The target is a DUF302 domain-containing protein from unclassified Flavobacteriales.

Target sequence, possibly one domain of the protein: MYYIEKNVNMPIEKADEKVREALKEVGFGIITEIDMQATLKKKIDKDIKPYKILGACNPNFAYQAIQEEEKIGIMLPCNVPLIDNGDGTTNVAVMNPVTALSIVGNDKIIPFAEEVKVLLEKALNSL

Starting antibody Fv, with each chain numbered sequentially: VH: EVQLVESGGGLVQPKGSLKLSCAASGFTFILFYMNWVRQAPGKGLEWVARIYSSANDYVTYYADSVKDRFTISRDDSQSMLYLQMNNLKTEDTAMYYCVRGAPPYWGQGTSVTVSS VL: DIQMTQSPASLSASVGETVTITCRASGNVNNDVAWFQQKQGKSPQLLVYNANKLGDGVPSRFSGSGSGTQYSLKINSLQPEDFGSYYCQHDKKPPLTFGGGTKLEIK

This is the structural model for those sequences.
């Protein structure tokens, strides 16, 4: 599966705070975010449930990946959707870097992707 | 494949100093936060210090029992972890382990004895 | 600081029995719990991380469970090589703390 996920028993605003803390612990900072609900309402007047995308970056991984595959920026940062389930819980998902980066076809990236996956699993597990 | 090899232990007198080293291999050292953990003879495990990666600006934390006497550091270019121990006390006598942050992997340890 | 209270401190059981070791955290550690085995004269070795994930090469007779402040290590069908000491640890945030240990003796 191209993602790993966890449902957390908290509203999306609190999940956002906890996700940022958990990712920071394993070296990931949030460098961008997208409020997809607000964007779709503003741009095309369509309603969806609360949906936020966090762009998570571990600079040591990003540097290694760029050195091995110059155009890897197409696949970065690691996106983390936060989705309101509508029942007081939030779904938190993150890219599975092993699966997602395998399409690049560069075997030098896969060992780093495996280590990043372990770090992201630690972060999700701690929520 | 993950290997952590500690060295630099020995016998030292109280108020003395000692520097421990840990050589890391088999993983991408710069991605992981690192710990020192110790075990006094016949006792349980006690966390000593942590250093985060450069992604967290190498922030460090220390157990209260060693704060201001011990300094954890790392050299990412050589994949080395260090523990500088100053003003040693008899209660610092222990086996010292290098431990990778999550998931944890342990070295074999290096023995430190602080005795007159 | 979060303290880990591990019980029992010692345990004696026969080969083939199932045993459970527990750890209670003084605050919520949100599954940031690991379990280690330490045989006499050796360094600790990982059994379980993230509360319920087996370390590489760890026999399936070991399992971890729990959430919040309560965590357990279960060993099904004890083998002679399982004797030794067992420790839990949280890695929620520094300072890290360990349980006091459980010495498992096989009859």
């Amino acid at each position: 599966m191209y993602y790993i996920e966890k449902n957390v028993n908290m509203p999306i605003e609190k999940a956002d705070e906890k996700v940022r803390e958990a990712l920071k612990e394993v070296g990931f900072g949030i460098i961008t975010e997208i409020d997809m609900q607000a964007t779709l309402k503003k741009k095309i007047d369509k309603d969806i449930k609360p949906y936020k995308i966090l762009g998570a970056c571990n600079p040591n991984f990003a540097y290694q990946a760029i050195q091995e595959e110059e155009k890897i920026g197409i696949m970065l940062p690691c996106n983390v959707p936060l989705i309101d389930n509508g029942d007081g819980t939030t779904n938190v998902a993150v890219m599975n870097p092993v699966t997602a980066l395998s399409i690049v076809g560069n075997d030098k990236i896969i060992p780093f992707a495996e280590e990043v996956k372990v770090l992201l699993e630690k972060a999700l597990n701690s929520l | 494949e993950v290997q952590l090899v500690e060295s630099g232990g020995g016998l030292v007198q109280p108020k003395g100093s000692l520097k421990l080293s840990c050589a890391a291999s088999g993983f991408t050292f710069i991605l992981f936060y690192m710990n020192w953990v110790r075990q006094a003879p016949g006792k349980g495990l006690e966390w000593v210090a942590r250093i985060y990666s450069s992604a967290n600006d190498y922030v460090t934390y220390y157990a209260d029992s060693v704060k201001d006497r011990f300094t954890i550091s790392r050299d990412d270019s050589q994949s080395m972890l260090y523990l500088q121990m100053n003003n040693l006390k008899t209660e610092d006598t222990a086996m010292y382990y290098c431990v990778r942050g999550a998931p944890p992997y342990w070295g074999q340890g290096t023995s430190v004895t602080v005795s007159s | 600081d979060i303290q880990m209270t591990q019980s029992p401190a010692s345990l004696s059981a026969s080969v083939g029995e199932t045993v459970t070791i527990t750890c209670r955290a003084s605050g919520n550690v949100n599954n940031d719990v690991a379990w280690f085995q330490q045989k006499q004269g050796k360094s600790p070795q990982l059994l379980v991380y993230n509360a319920n994930k087996l370390g590489d090469g760890v026999p399936s007779r070991f399992s971890g469970s729990g959430s919040g402040t309560q965590y357990s290590l279960k060993i099904n069908s004890l083998q002679p090589e399982d004797f030794g000491s067992y420790y839990c640890q949280h890695d929620k945030k520094p300072p890290l703390t360990f349980g006091g240990g459980t010495k498992l003796e096989i009859k």

All structures and outcomes here come from computational predictions of the binding interface, and none has been measured.

## Variant 1: heavy-chain 33, light-chain 30

Given heavy-chain Y33->N + light-chain N30->Y, the model expects much weaker binding than for the starting design. Heavy-chain Y33, in CDR-H1, only grazes target E25 and K122. Light-chain N30, in CDR-L1, hydrogen-bonds to the backbone of target S126 and rests against S126 and L127. The variant cannot be placed reliably on the target, so there are no new contacts to compare, and this pair alone does not show which change is responsible. The starting sequence remains the working design.

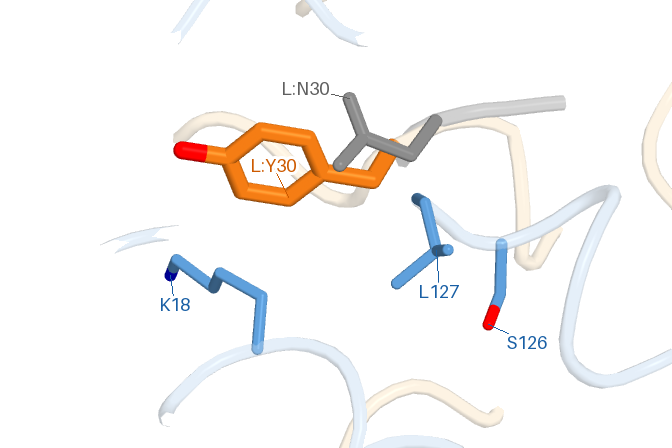
Light-chain N30->Y is shown with target K18, S126 and L127, with the old side chain gray, the new one orange and the target's residues blue. Throughout, dashed lines are the polar contacts of just the one model drawn; a bond that most other predictions lack is treated as absent in the text.

## Variant 2: light-chain 31

Light-chain N31->T probably makes a worse binder. In CDR-L1, N31 uses its own backbone to hydrogen-bond to target N125. Threonine bonds to the backbone of N125 instead, and light-chain N30 gains a bond to the backbone of target L127. Threonine branches close to the main chain and may seat the loop less comfortably, although the contacts show no obvious penalty. N31 stays.

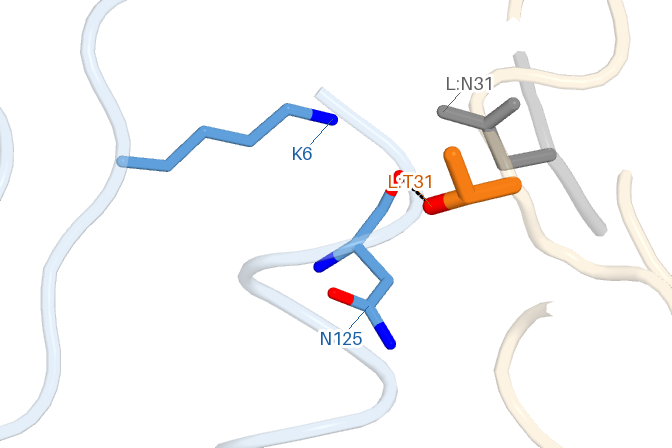
Light-chain N31->T is shown with target K6 and N125.

## Variant 3: heavy-chain 103

Heavy-chain P103->V is a predicted improvement on the working design. Both proline and valine at this CDR-H3 position lie against target V118, and neighboring heavy-chain A102 loses its packing with target K122, so the contacts do not account for the gain. Valine may fit the hydrophobic side chain of V118 better, or removing the proline ring may let the loop settle differently. V103 enters the working design.

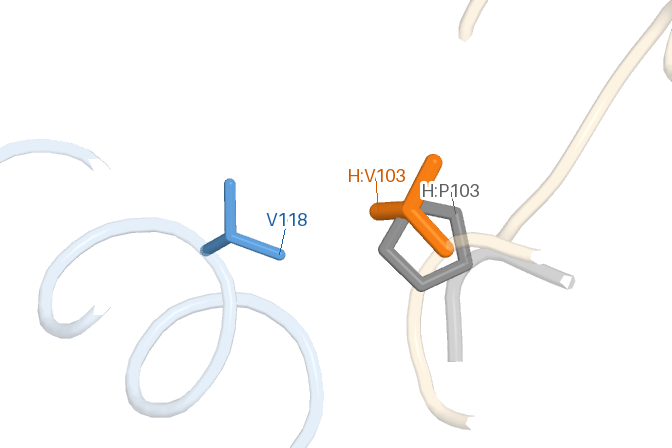
Heavy-chain P103->V is shown with target V118.

## Variant 4: heavy-chain 50

Modeling suggests that heavy-chain R50->Y costs the binder affinity. R50, in CDR-H2, forms a salt bridge with target E25, whereas the uncharged tyrosine hardly reaches it. Elsewhere, heavy-chain A102 and light-chain N50 gain packing with target K122, light-chain N30 loses its bond to target S126, and light-chain N31 switches to bonding the backbone of target N125. The missing charge pair is the likeliest cause of the decline, and R50 is kept.

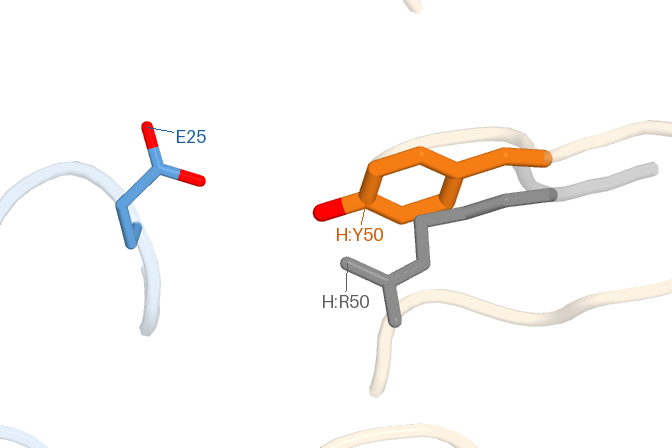
Heavy-chain R50->Y is shown with target E25.

## Variant 5: heavy-chain 55, light-chain 32

With heavy-chain A55->S + light-chain D32->V, the model expects diminished binding. Heavy-chain A55, in CDR-H2, nestles against target G27 and P59. Serine keeps the G27 contact but trades P59 for a hydrogen bond to target N60.

Light-chain D32, in CDR-L1, forms a salt bridge with target K122 and touches S126. Valine lies against both but cannot pair with the lysine's charge, and a new hydrogen bond from heavy-chain Y33 to K122 does not rescue the variant. Losing the salt bridge is a plausible cause, but neither change is tested alone and neither is carried forward.

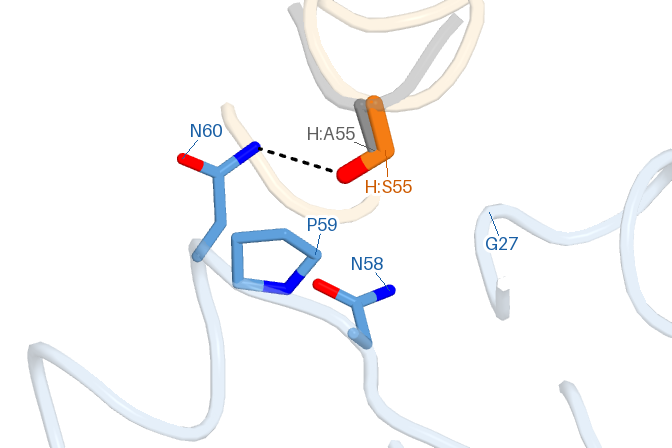
Heavy-chain A55->S is shown with target G27, N58, P59 and N60.

## Variant 6: heavy-chain 28

Heavy-chain T28->S is probably a neutral change. Like threonine, serine at this CDR-H1 position sits against target F112 and hydrogen-bonds to E115 through both backbone and side chain. The hydroxyl survives, and threonine's methyl group appears dispensable, as does the contact that heavy-chain I30 loses with target Q64. The working design keeps T28.

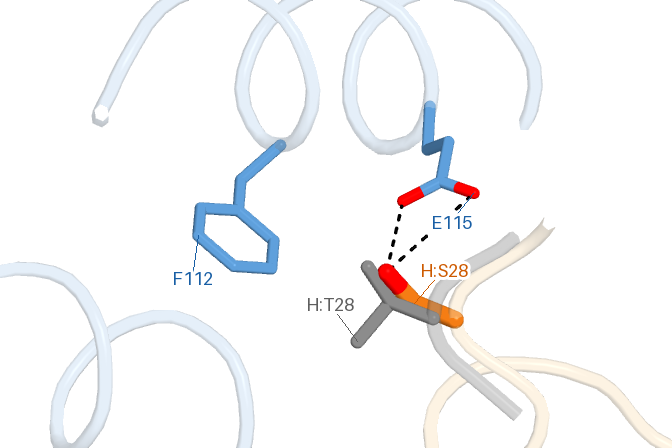
Heavy-chain T28->S is shown with target F112 and E115.

## Variant 7: heavy-chain 53

Heavy-chain S53->T brings no predicted change from the working design. Serine and threonine both merely brush target N60 from CDR-H2, so the added methyl group seems to have little to gain or disturb. S53 stays for now.

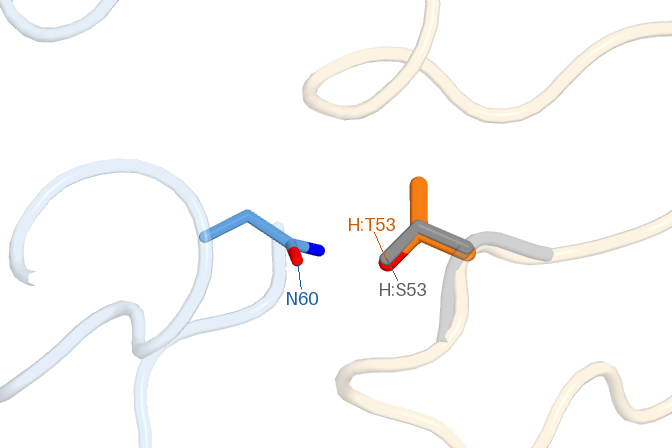
Heavy-chain S53->T is shown with target N60.

## Variant 8: heavy-chain 32

Modeling suggests that the binder retains about the same affinity after heavy-chain F32->Y. The CDR-H1 ring lies against target E115 and L119 either way, and tyrosine adds a hydrogen bond to E115. That bond may only repay the cost of taking the polar groups out of water.

The surrounding shifts at target K122, N125 and S126 match those of variant 4. Their appearance in a neutral variant supports attributing that earlier decline to the lost salt bridge. F32 is retained.

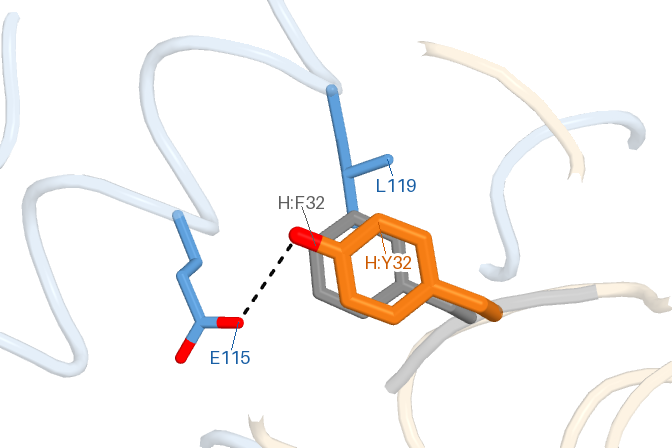
Heavy-chain F32->Y is shown with target E115 and L119.

## Variant 9: heavy-chain 53 and 102

Given heavy-chain S53->D + A102->V, the model expects improved binding. Position 53 remains peripheral, with aspartate skimming target G27 as well as N60. In CDR-H3, A102 has only glancing contact with target L119 and K122, while valine fits against V118, L119 and K122. Heavy-chain F32 now reaches target V118 too, and heavy-chain N56 gains a hydrogen bond to the side chain of target K24.

Valine appears to fill space on the target helix that alanine leaves open, though this variant alone cannot separate the changes. Both enter the working design.

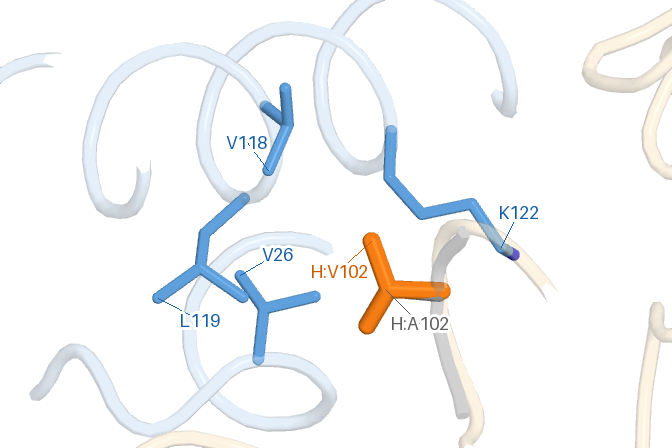
Heavy-chain A102->V is shown with target V26, V118, L119 and K122.

## Variant 10: heavy-chain 54 and 56

Heavy-chain S54->L + N56->H probably makes a far worse binder. In CDR-H2, S54 hydrogen-bonds to target N60, a bond that leucine's side chain cannot make. N56 bonds to both the backbone and side chain of target K24, and histidine keeps only the backbone bond.

Heavy-chain A55 also loses target G27, and heavy-chain F32 loses V118. New bonds from heavy-chain D53 to target N60 and from light-chain N31 to the backbone of target N125 do not compensate. The larger side chains may unseat a closely fitting loop, but their separate effects are unknown. Both changes are dropped.

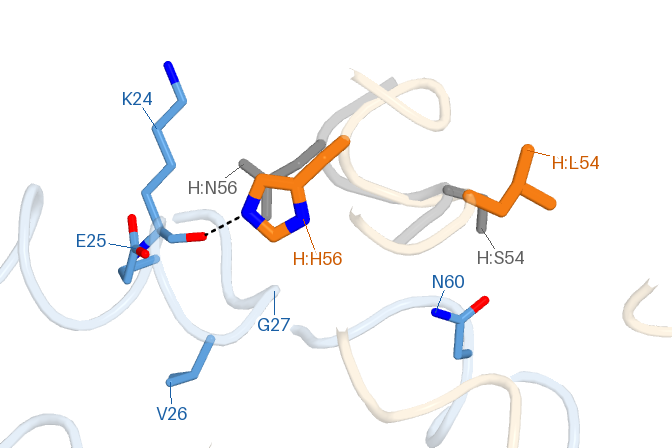
Heavy-chain S54->L + N56->H is shown with target K24, E25, V26, G27 and N60.

## Variant 11: heavy-chain 102

Heavy-chain V102->L is predicted to be a large regression from the working design. Leucine still meets target L119 and K122 but loses V118. Heavy-chain F32 loses its packing with both V118 and L119, and heavy-chain N56 loses its bond to the target K24 side chain. A new salt bridge between light-chain D91 and target K122 does not offset this.

Shape seems to matter more here than added hydrophobic bulk: the longer leucine probably crowds the neighboring aromatic ring off the helix. V102 stays.

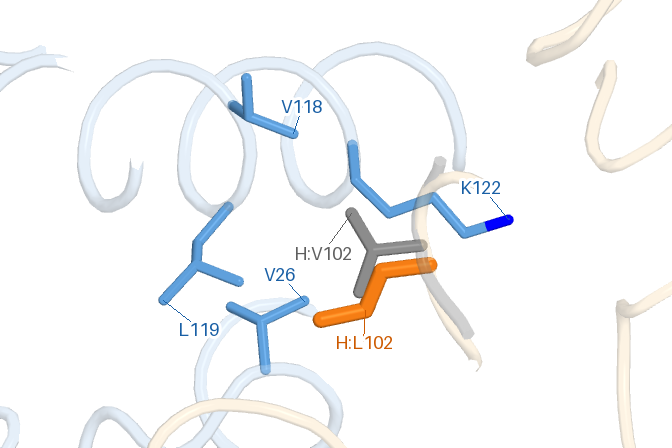
Heavy-chain V102->L is shown with target V26, V118, L119 and K122.

## Variant 12: light-chain 30

Modeling suggests that light-chain N30->D leaves affinity about where it is. Aspartate still rests against target S126 but, lacking asparagine's amide donor, loses the hydrogen bond to its backbone. That bond apparently contributes little. The working design keeps N30.

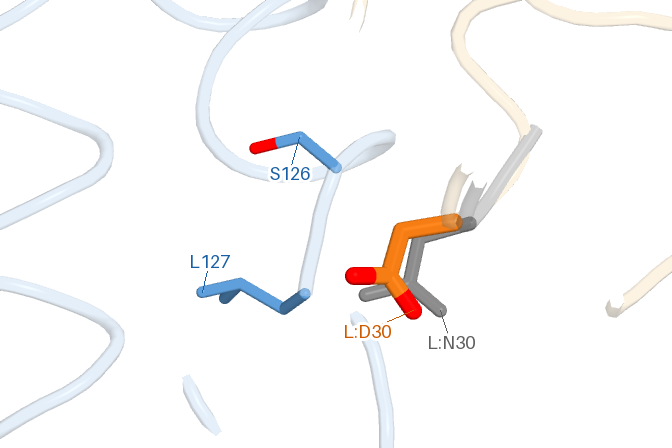
Light-chain N30->D is shown with target S126 and L127.

## Variant 13: heavy-chain 102, light-chain 53

With heavy-chain V102->A + light-chain K53->T, the model expects weaker binding. Alanine keeps contact with target K122 but gives up V118 and L119, and heavy-chain F32 again loses V118. The salt bridge from light-chain D91 to target K122 reappears, once more in a poorer variant.

Light-chain K53, in CDR-L2, pairs with target E121 in the starting design, but has no stable contact in the working design, and neither does threonine. The lost CDR-H3 packing is therefore the likelier cause, although it is not isolated here. Neither change is kept.

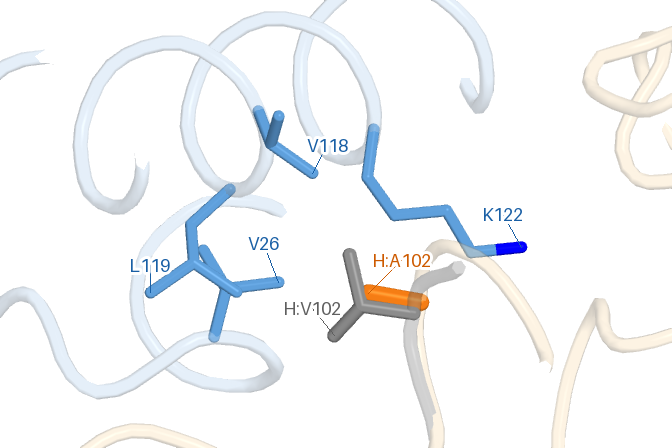
Heavy-chain V102->A is shown with target V26, V118, L119 and K122.

## Variant 14: light-chain 30

Light-chain N30->Y is probably neutral on its own. Like aspartate, tyrosine stays against target S126 without the backbone hydrogen bond, so the position seems tolerant of both charge and bulk. This points to heavy-chain Y33->N as the likely trouble in variant 1, with the caveat that the working design has changed since then. N30 remains.

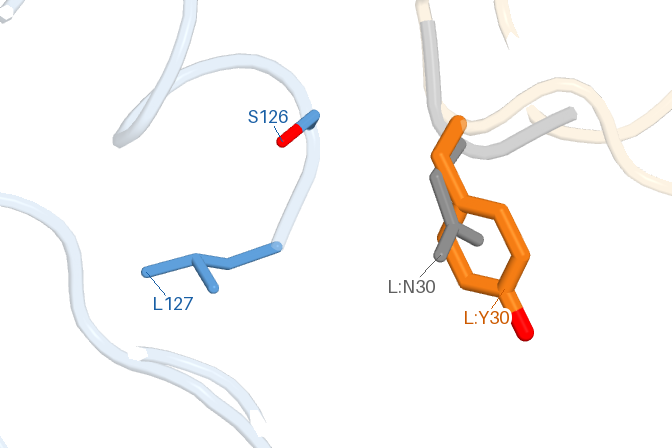
Light-chain N30->Y is shown with target S126 and L127.

## Variant 15: heavy-chain 53

Heavy-chain D53->S is predicted to make no real difference to the working design. Serine loses the faint contact with target G27 and still skims N60, while heavy-chain N56 loses its bond to the target K24 side chain.

This reversal leaves heavy-chain A102->V as the only change from variant 9, so the valine evidently carries that gain. It also suggests that losing the K24 side-chain bond does not explain the declines in variants 10 and 11. D53 stays, with no clear advantage.

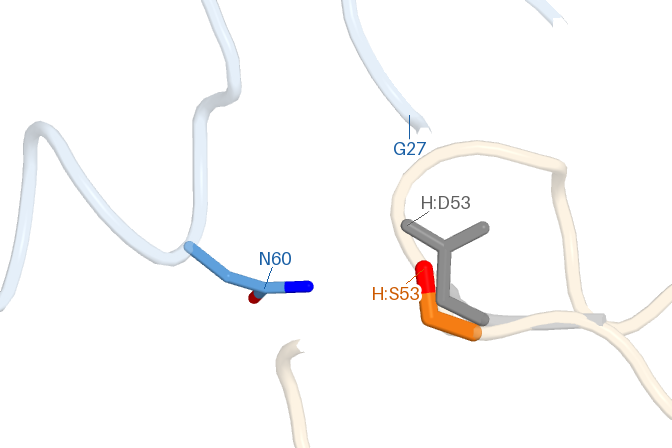
Heavy-chain D53->S is shown with target G27 and N60.

## Variant 16: light-chain 31

Modeling suggests that affinity holds steady with light-chain N31->Q. Glutamine preserves the hydrogen bond from its own backbone to target N125 and adds some packing against that residue. Together with the poorer threonine variant, this suggests that an amide side chain of either length supports a suitable loop geometry. N31 is retained.

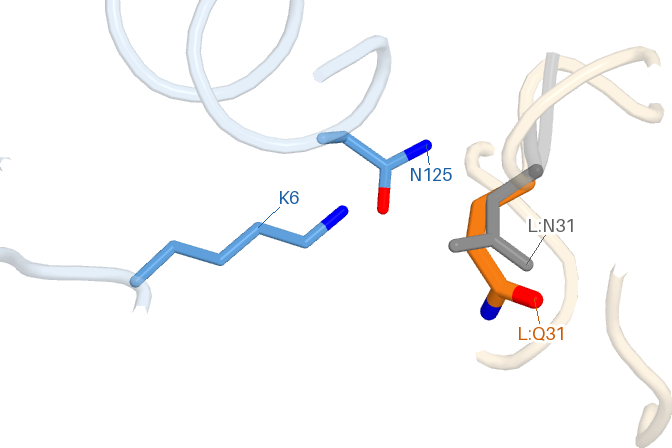
Light-chain N31->Q is shown with target K6 and N125.

## Variant 17: heavy-chain 53

Given heavy-chain D53->V, the model expects essentially unaltered binding. Valine, like aspartate, makes only marginal contact with target G27 and N60, and heavy-chain N56 again loses its bond to the target K24 side chain without evident cost. Small polar, acidic and hydrophobic residues all appear acceptable at 53. The working design is unchanged.

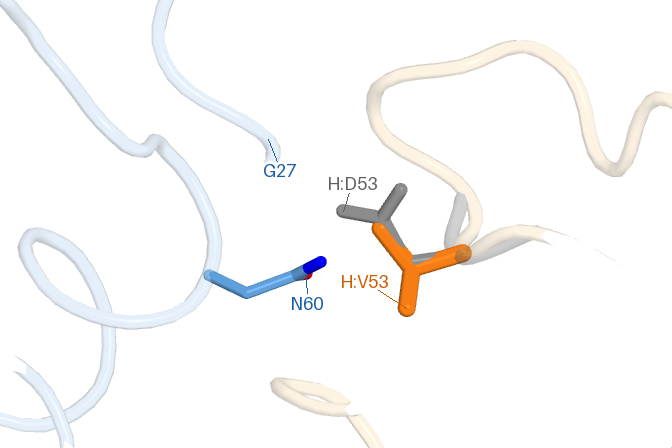
Heavy-chain D53->V is shown with target G27 and N60.

## The resulting design and the target's preferences

The best design is variant 9, which carries heavy-chain S53->D + A102->V + P103->V. It is predicted to bind far better than the starting design, and its interface is modeled with confidence.

Its sequence: VH: EVQLVESGGGLVQPKGSLKLSCAASGFTFILFYMNWVRQAPGKGLEWVARIYDSANDYVTYYADSVKDRFTISRDDSQSMLYLQMNNLKTEDTAMYYCVRGVVPYWGQGTSVTVSS VL: DIQMTQSPASLSASVGETVTITCRASGNVNNDVAWFQQKQGKSPQLLVYNANKLGDGVPSRFSGSGSGTQYSLKINSLQPEDFGSYYCQHDKKPPLTFGGGTKLEIK

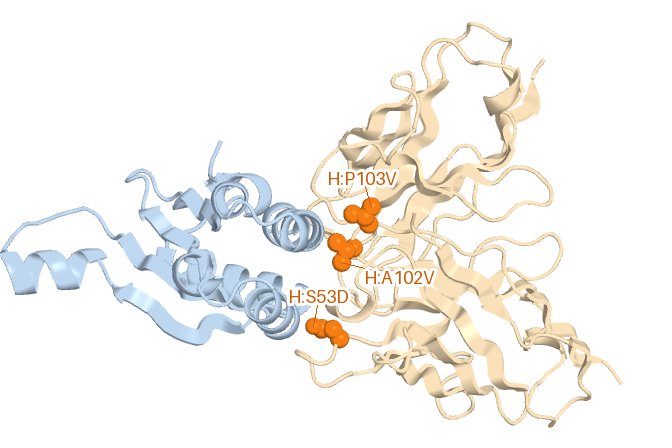
The whole final complex is shown with the target pale blue, the binder pale orange and the side chains that differ from the start as orange spheres.

The predictions favor compact hydrophobic packing against the target helix bearing V118, L119 and K122. Valines at heavy-chain 102 and 103 supply the gains, alongside an aromatic ring, phenylalanine or tyrosine, at heavy-chain 32. The fit at 102 looks narrow, with alanine apparently too small and leucine too long.

Around that patch, they favor keeping charged and polar partners. Heavy-chain R50 pairs with target E25 and, on less direct evidence, light-chain D32 is worth keeping for target K122. Serine or threonine at heavy-chain 28 serves target E115, and asparagine or glutamine at light-chain 31 suits N125. Heavy-chain S54, A55 and N56 fit target N60, G27, P59 and K24 as they are, though they are only changed in pairs. Heavy-chain I30, L31 and Y52 and light-chain N50 also contact the target but are untested.

The predictions argue against removing the salt bridges to target E25 and K122, enlarging heavy-chain 54 and 56 together, placing threonine at light-chain 31 and, tentatively, replacing heavy-chain Y33 with asparagine. Heavy-chain 53 and light-chain 30 tolerate variety but show no predicted gain from it.